Nanobody substitutions against a TipAS domain protein

The target is a TipAS antibiotic-recognition domain-containing protein from Actinomycetes: MDVMLQGFNDAYEAEVVERWGRAAFEASNQWWHGKSVHQQLDWKSNAEALLTRWREIQEEGHEPDSVVAQEHAAVHLDWFAAIPGTPMHDGDEEKSAAMLLGAADQYESDPDFHLSFGGAAAARFAAAALRSHVQQH

The starting nanobody, numbered sequentially like the target, is: QVQLVESGGGLVQPGGSLRLSCAASGSISSFTVVGWYRQAPGEQRESVASMGRRYSPLYADSVKGRFTISRDNAKNTVALQMNSLKPEDTAVYYCHAYGLSGGKYYQYWGQGTQVTVSS

Predicted complex (target, then binder):
């Protein structure tokens, strides 16, 4: 189970605090609790679409530094920016790059994320594309 | 909710130039991505050029050094300057915008403008 698909509920406190700090957890968790059930389902559906698009791009044979892949990397970054408590939301460029690289490492190595992307190949492709995105900024 | 309208296509000789323009009914500065795709007969639609608020302009290898994407937020337009045109650039060119608003993805396509490069 990963927080991208399940939301920033209380069950993910330890993971979010470890990765992003307590203030980030409190902001993202408060934001999550402010949503209706319908809004939470919409957000989860959009997160699923984000990950599925990575698999489509990878299966279509695009390179991680291609225009198509880098467009989706920018969308993925904006997905983070919609979450209060992230450095992307706050406009902190250096911390945003660090968080994106941390996400890439997690997507590449974590079996739960491999399942969420629909396969290890898609998750590793997304990781490579996100790393390429950071290098170009 | 957003409409994209391309203009500037036409017939041009090899080595010539064209400038495509895309007018948007909503603010283009709000999109994560604005760009140009093209589709030749019998081919899949392919990306040509892209720009966004979080990265420098990107180009397909086949057009690097010949094409330049730009945007004008005051005029709410995206442009594609195409120089040194070749017959293989013949295609319908589509303006594309892609973004996230309120956690939801929005993707918009123009109707397309024909570019024909022929003697």
């Amino acid at each position: 189970m990963d927080v991208m698909l399940q939301g920033f509920n209380d069950a993910y406190e330890a993971e979010v605090v470890e990765r992003w700090g307590r203030a980030a957890f409190e902001a993202s968790n408060q934001w999550w609790h402010g949503k209706s059930v319908h809004q939470q389902l919409d957000w989860k559906s959009n997160a699923e679409a984000l990950l599925t698009r990575w698999r489509e791009i990878q299966e279509e044979g695009h390179e991680p530094d291609s225009v198509v892949a880098q467009e989706h990397a920018a969308v993925h970054l904006d997905w983070f920016a919609a979450i209060p408590g992230t450095p992307m939301h706050d406009g902190d460029e250096e911390k945003s790059a660090a968080m994106l690289l941390g996400a890439a490492d997690q997507y590449e190595s974590d079996p739960d994320f491999h399942l969420s992307f629909g396969g290890a190949a898609a998750a590793r492709f997304a990781a490579a594309a996100l790393r390429s995105h950071v290098q170009q900024h | 909710q957003v409409q994209l309208v391309e203009s500037g296509g036409g017939l041009v000789q090899p080595g010539g130039s064209l400038r495509l323009s895309c007018a948007a009914s909503g603010s283009i500065s709000s999109f994560t991505v604005v760009g140009w795709y093209r589709q030749a007969p019998g081919e899949q639609r392919e990306s040509v050029a892209s720009m966004g608020r979080r990265y420098s302009p990107l180009y397909a290898d086949s057009v690097k050094g010949r094409f330049t994407i730009s945007r004008d937020n005051a005029k709410n337009t995206v442009a594609l300057q195409m120089n040194s045109l070749k017959p293989e650039d013949t295609a319908v060119y589509y303006c594309h915008a892609y973004g996230l608003s309120g956690g939801k993805y929005y993707q918009y396509w123009g109707q397309g403008t024909q570019v024909t490069v022929s003697s």

All structures and outcomes here are model predictions, untested by experiment.

1. It would seem that Y59V leaves predicted affinity about where it is in the starting design, our first baseline. Tyr59 in CDR2 only grazes target Val67, as does valine. Binder Leu58 loses its Val67 contact at no apparent cost.

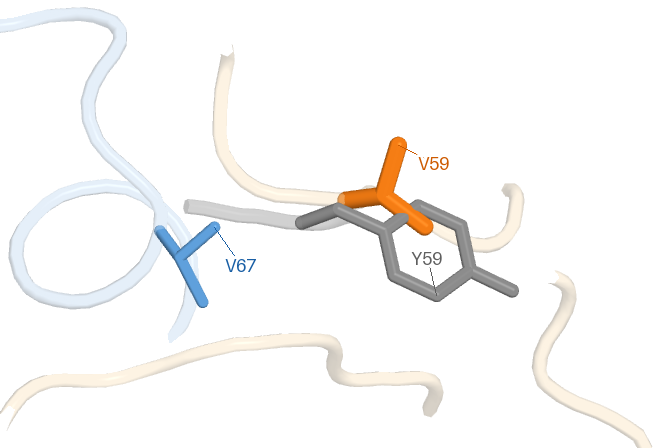
Y59V near target Val67, with the old side chain gray, the new one orange and target residues blue. Only one of the repeated predictions is pictured each time, with dashes for its possible hydrogen bonds; the text goes by what most predictions agree on, which may be fewer bonds.

2. Y59G, placed in the baseline, leaves modelled binding essentially unmoved. Glycine has no lasting target contact, and binder Tyr55 leaves target His133. The side chain at 59 appears dispensable. Neither substitution there is kept.

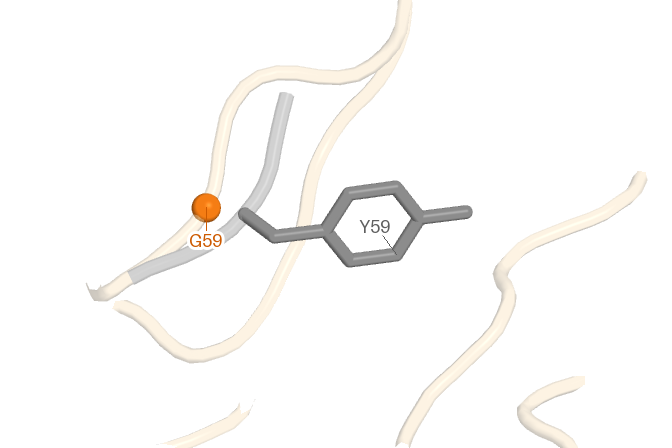
Y59G, with the old binder laid onto the new pose and no target residue close enough to draw.

3. Carrying T32Y+Y59F+K104P, the binder is impaired in predicted binding. Thr32 in CDR1 rests against target Ala74, Val75 and Asp78 and hydrogen-bonds to Asp78. Tyrosine forfeits that bond and the Ala74 contact, while positions 59 and 104 stay peripheral. A poor fit at 32 is plausible, though this candidate does not isolate it.

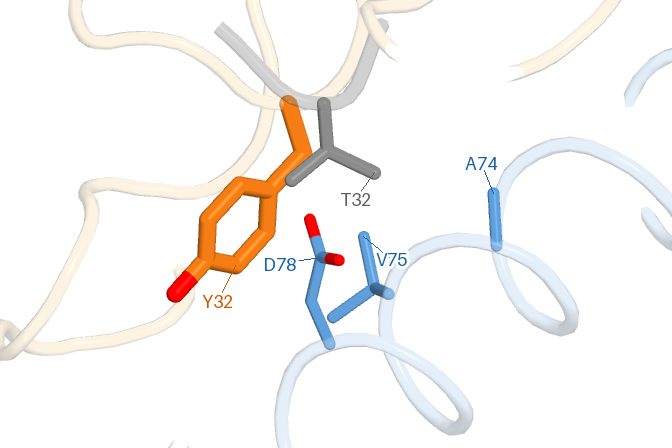
T32Y beside target Ala74, Val75 and Asp78.

4. The L58F+Y59H+Y98W+Y105R variant is expected to lose much of the baseline's affinity. It cannot be placed reliably, so its contacts are unknown. In the baseline, Leu58 meets target Val67 and Gln70, Tyr98 meets Val75, and Tyr105 covers Asn46, Ala49, Leu50 and Val75. Added bulk or charge may suit these largely nonpolar surfaces poorly.

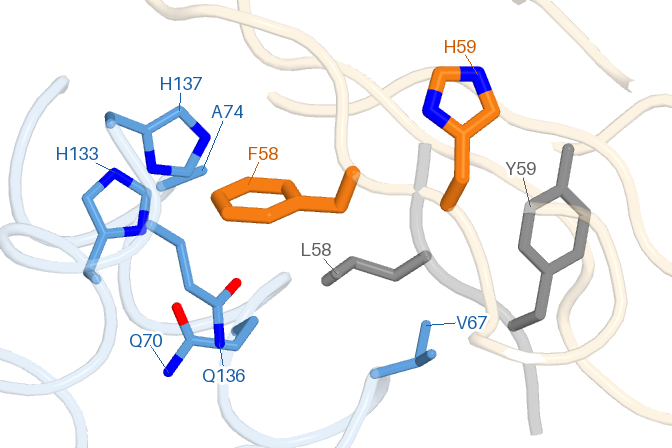
L58F+Y59H with target Val67, Gln70, Ala74 and His137.

5. It would seem that T32I+S50G+R54L leaves predicted affinity far lower. Again no dependable complex emerges. The substitutions remove the groups that hydrogen-bond binder Thr32 to target Asp78 and binder Ser50 to target Glu71, along with Arg54's salt bridge to Asp78. Leaving these acids with fewer partners is a likely cost.

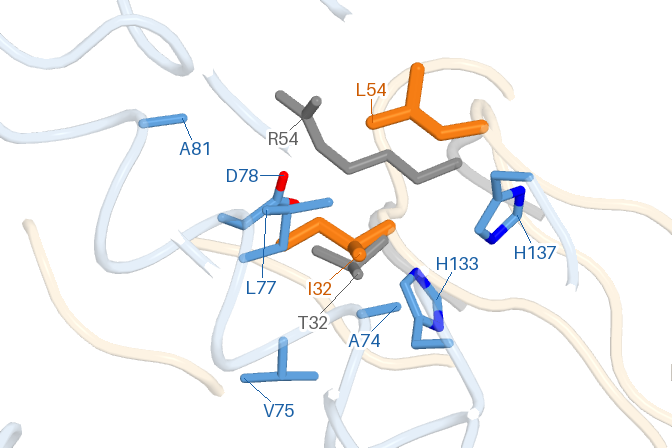
R54L and T32I, laid onto the earlier pose, near target Ala74, Val75, Leu77 and Asp78.

6. R54P, placed in the baseline, shifts modelled binding unfavorably. Proline still lies against target Leu77 but cannot form the Asp78 salt bridge. Binder Thr32 and Tyr55 also lose target Ala74. The missing positive charge probably matters, and proline's constrained backbone may add to the loss.

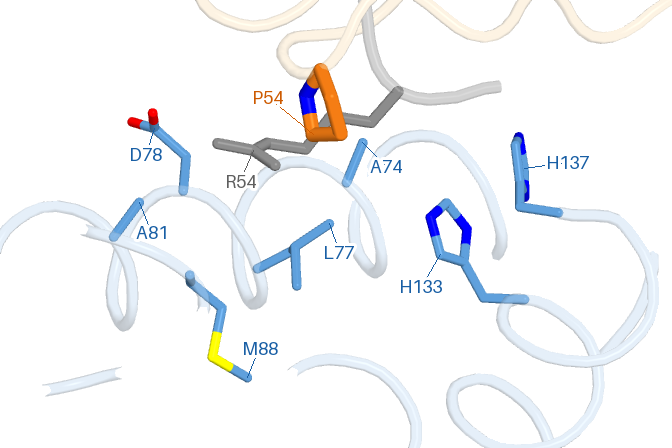
R54P near target Leu77 and Asp78.

7. Carrying T32D+R54G+L58F+Y105F, the binder is weaker in computed binding. Asp32 sets a negative charge beside target Asp78, just as Gly54 gives up the salt bridge there. The pose shifts: Phe58 meets target His137, Phe105 meets target Ala49, Leu50, Arg53 and His72, and binder Ser50 loses its bond to Glu71. Repulsion is a reasonable suspect among several.

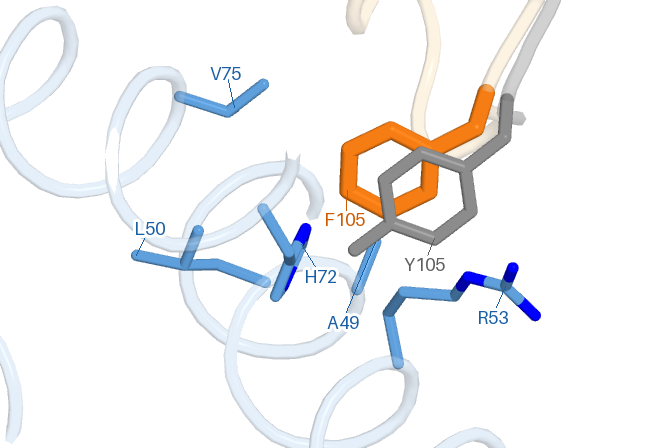
Y105F, with the old binder laid onto the new pose, among target Ala49, Leu50, Arg53, His72 and Val75.

8. The V33A+G99D+Q107E variant is expected to roughly keep the baseline's affinity. Alanine in CDR1 preserves valine's contact with target Glu71, and both new CDR3 acids stay clear of the target. Binder Tyr105 gains hydrogen bonds to the backbone of target Val75 and Trp79 without evident benefit. The starting design remains the baseline.

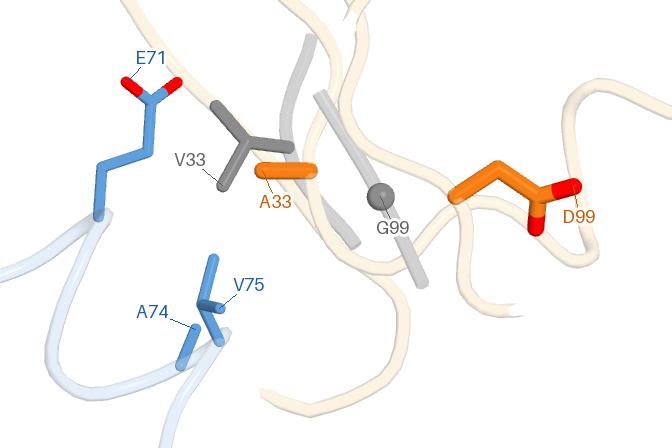
V33A and G99D with target Glu71, Ala74 and Val75.

9. It would seem that G52L+Y55G+S56K leaves predicted affinity far higher. Within CDR2, Leu52 reaches target Ala74, which glycine did not. Gly55 surrenders tyrosine's packing against Ala74, His133 and His137, and Lys56 gains a backbone hydrogen bond with target His137. Covering Ala74 from position 52 may suit the loop better, but the three effects cannot be separated. This becomes the baseline.

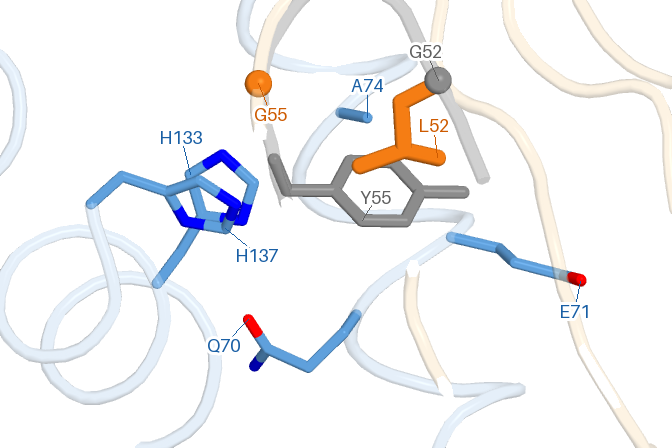
Y55G and G52L near target Ala74, His133 and His137.

10. L52R, placed in the baseline, leaves modelled binding about level. Arginine keeps the contact with target Ala74, presumably through its hydrocarbon stem, and adds a hydrogen bond to His133 that brings no clear gain. Leucine stays.

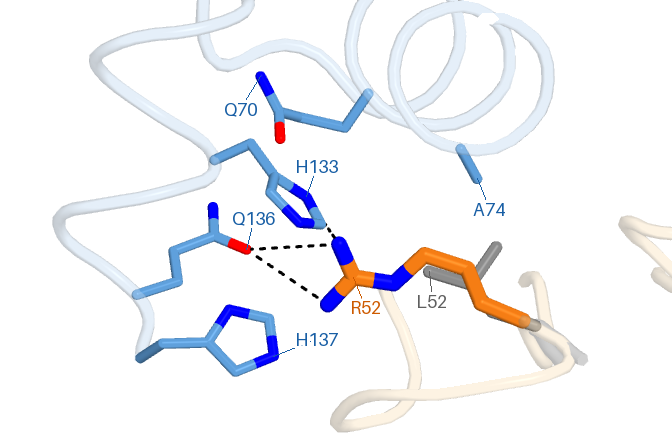
L52R beside target Ala74 and His133.

11. Carrying L58I, the binder is impaired in predicted binding. Leu58 now touches target Glu71 as well as Val67 and Gln70, whereas isoleucine reaches only the latter two. The side chains are equal in size, so branching next to the backbone probably fits this helix face less well.

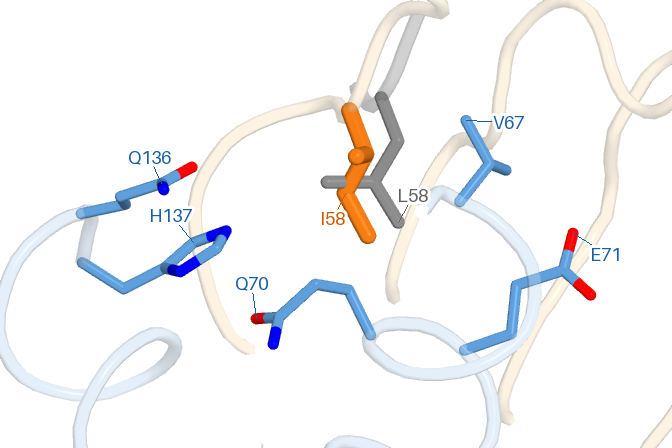
L58I against target Val67, Gln70 and Glu71.

12. The L52R+L100D+K104E variant is expected to hold about the baseline's affinity. Arg52 again covers target Ala74, this time bonding to Gln136. In CDR3, Asp100 abandons leucine's packing on target Val75 and Trp79, and position 104 still only brushes Asn46. The contacts do not explain why the lost packing is tolerated. The baseline stands.

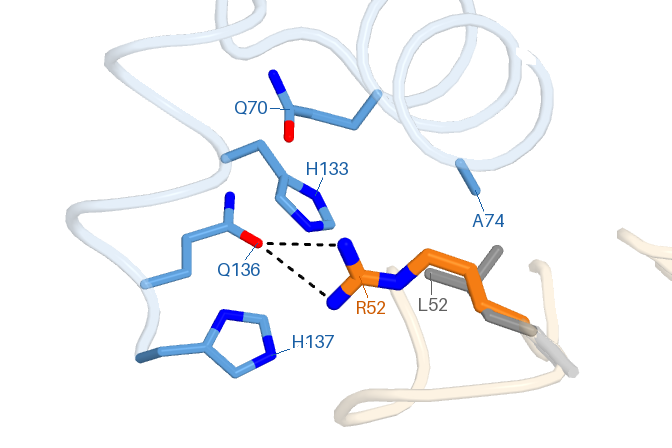
L52R near target Ala74 and Gln136.

13. It would seem that Y98L leaves predicted affinity higher. In this baseline, Tyr98 of CDR3 hydrogen-bonds to target His72 and lies against Val75. Leucine keeps only the Val75 contact, and a backbone bond with target Asn46 passes from binder Gly103 to Gly102. A smaller aliphatic group may fit Val75 well enough to outweigh the lost His72 bond. Y98L joins the baseline.

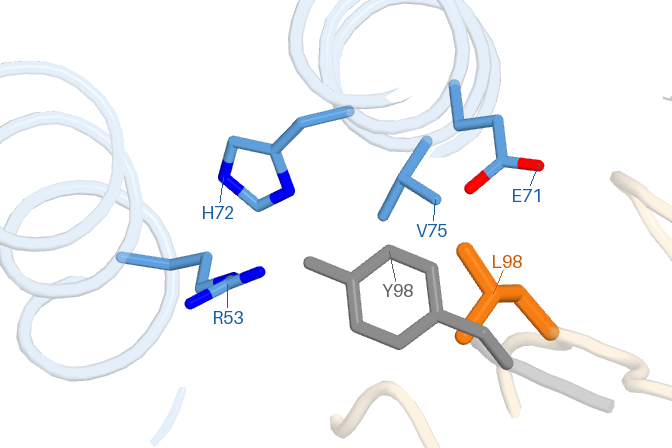
Y98L near target His72 and Val75.

14. F31L+R54K+G99L+Y105L, placed in the baseline, shifts modelled binding favorably. Lys54 pairs with target Glu93 where arginine paired with Asp78, which still has binder Arg53 as a partner. Leu105 keeps tyrosine's contact with target Val75 but drops that with target Arg53. Positions 31 and 99 make no steady contact, and the backbone bonds with His137 and Asn46 disappear. Engaging a further acid may help, although no substitution is isolated. All four carry forward.

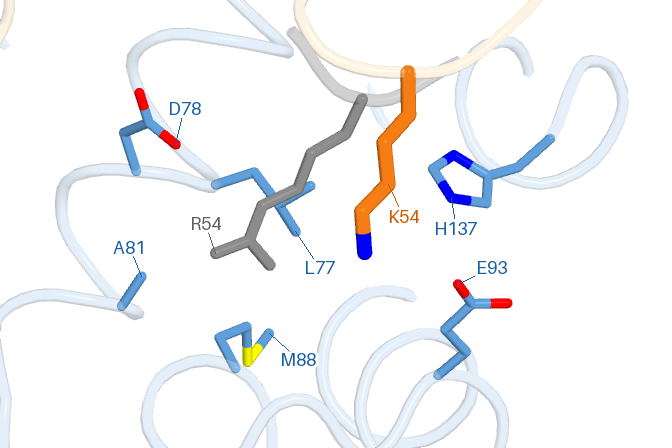
R54K with target Asp78 and Glu93.

15. Carrying L52V, the binder is virtually unchanged in predicted binding. Leu52 now touches target Glu71 and Ala74, while the shorter valine meets only Ala74. Leucine, arginine and valine all cover Ala74 and fare alike, suggesting that this is the useful contact. Leucine is retained.

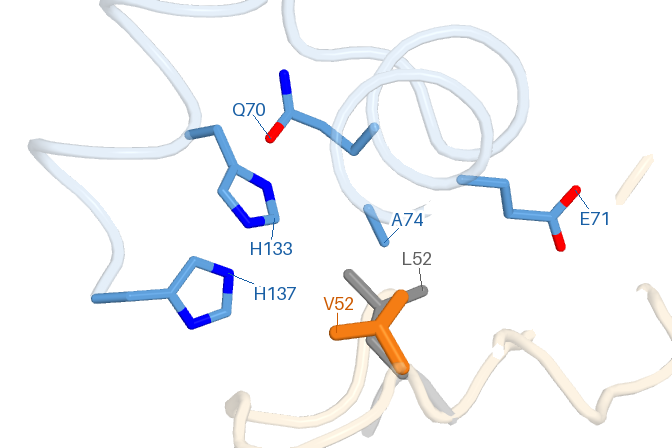
L52V near target Glu71 and Ala74.

16. The V33L+R53S+L100D+G103A variant is expected to lose affinity heavily. Its position on the target is too uncertain to read. Ser53 cannot replace arginine's salt bridge to target Asp78, and Asp100 puts an acid where leucine now rests on Asp78 and Trp79. L100D was tolerated in candidate 12, so any harm from it would depend on context. The larger Leu33, by target Glu71, and Ala103 may also contribute.

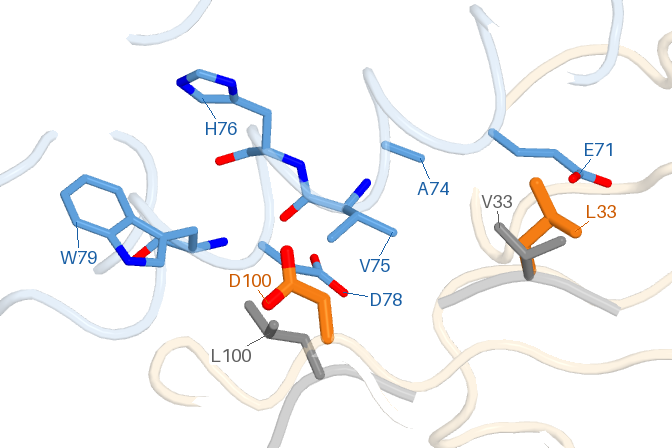
L100D and V33L, laid onto the earlier pose, near target Glu71, Asp78 and Trp79.

17. It would seem that K104Y leaves predicted affinity lower. Lysine's packing on target Asn46 gives way to a backbone hydrogen bond. Elsewhere, binder Lys54 loses its Glu93 salt bridge, Leu52 leaves Glu71, and Leu100 trades Asp78 for Asn46 and Leu50. The cost seems to arise from this wider rearrangement.

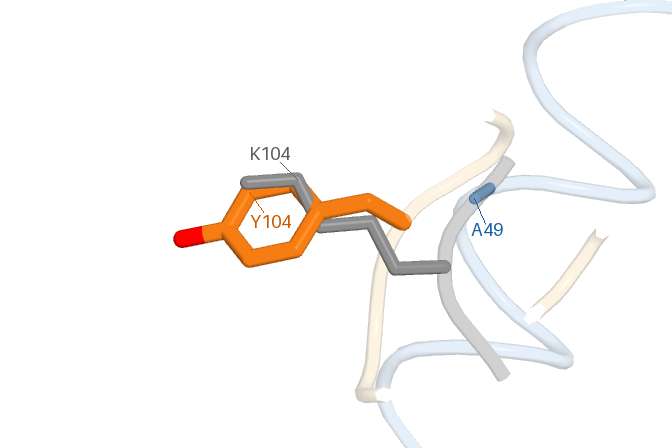
K104Y, with the old binder laid onto the new pose, near target Ala49.

The best design is candidate 14, which combines F31L+G52L+R54K+Y55G+S56K+Y98L+G99L+Y105L and is predicted to bind far better than the start: QVQLVESGGGLVQPGGSLRLSCAASGSISSLTVVGWYRQAPGEQRESVASMLRKGKPLYADSVKGRFTISRDNAKNTVALQMNSLKPEDTAVYYCHALLLSGGKLYQYWGQGTQVTVSS

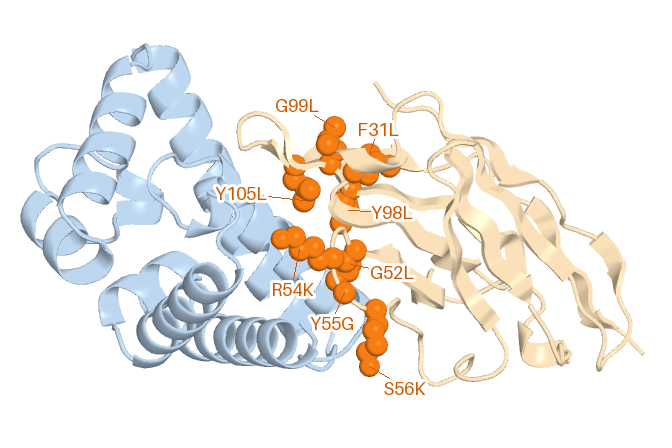
The final complex, with the target pale blue, the binder pale orange and side chains that differ from the start as orange spheres.

The predictions favor a binder that follows the target helix from Val67 to Trp79, pairing its acids and covering its small nonpolar residues. Target Glu71 takes hydrogen bonds from binder Tyr37 and Ser50. Asp78 takes one from Thr32 and a salt bridge from Arg53, while a positive side chain at 54 can reach Asp78 or Glu93. Aliphatic groups suit the rest: Leu58 on Val67 and Gln70, leucine or valine at 52 on Ala74, Leu98 and Leu105 on Val75, and Leu100 on Trp79. Position 59 is permissive, and extra hydrogen bonds at the edges show no dependable benefit. The predictions argue against Pro54, Ile58 and Tyr104 individually and, less certainly, against placing an acid beside Asp78 or removing the partners of Glu71 and Asp78.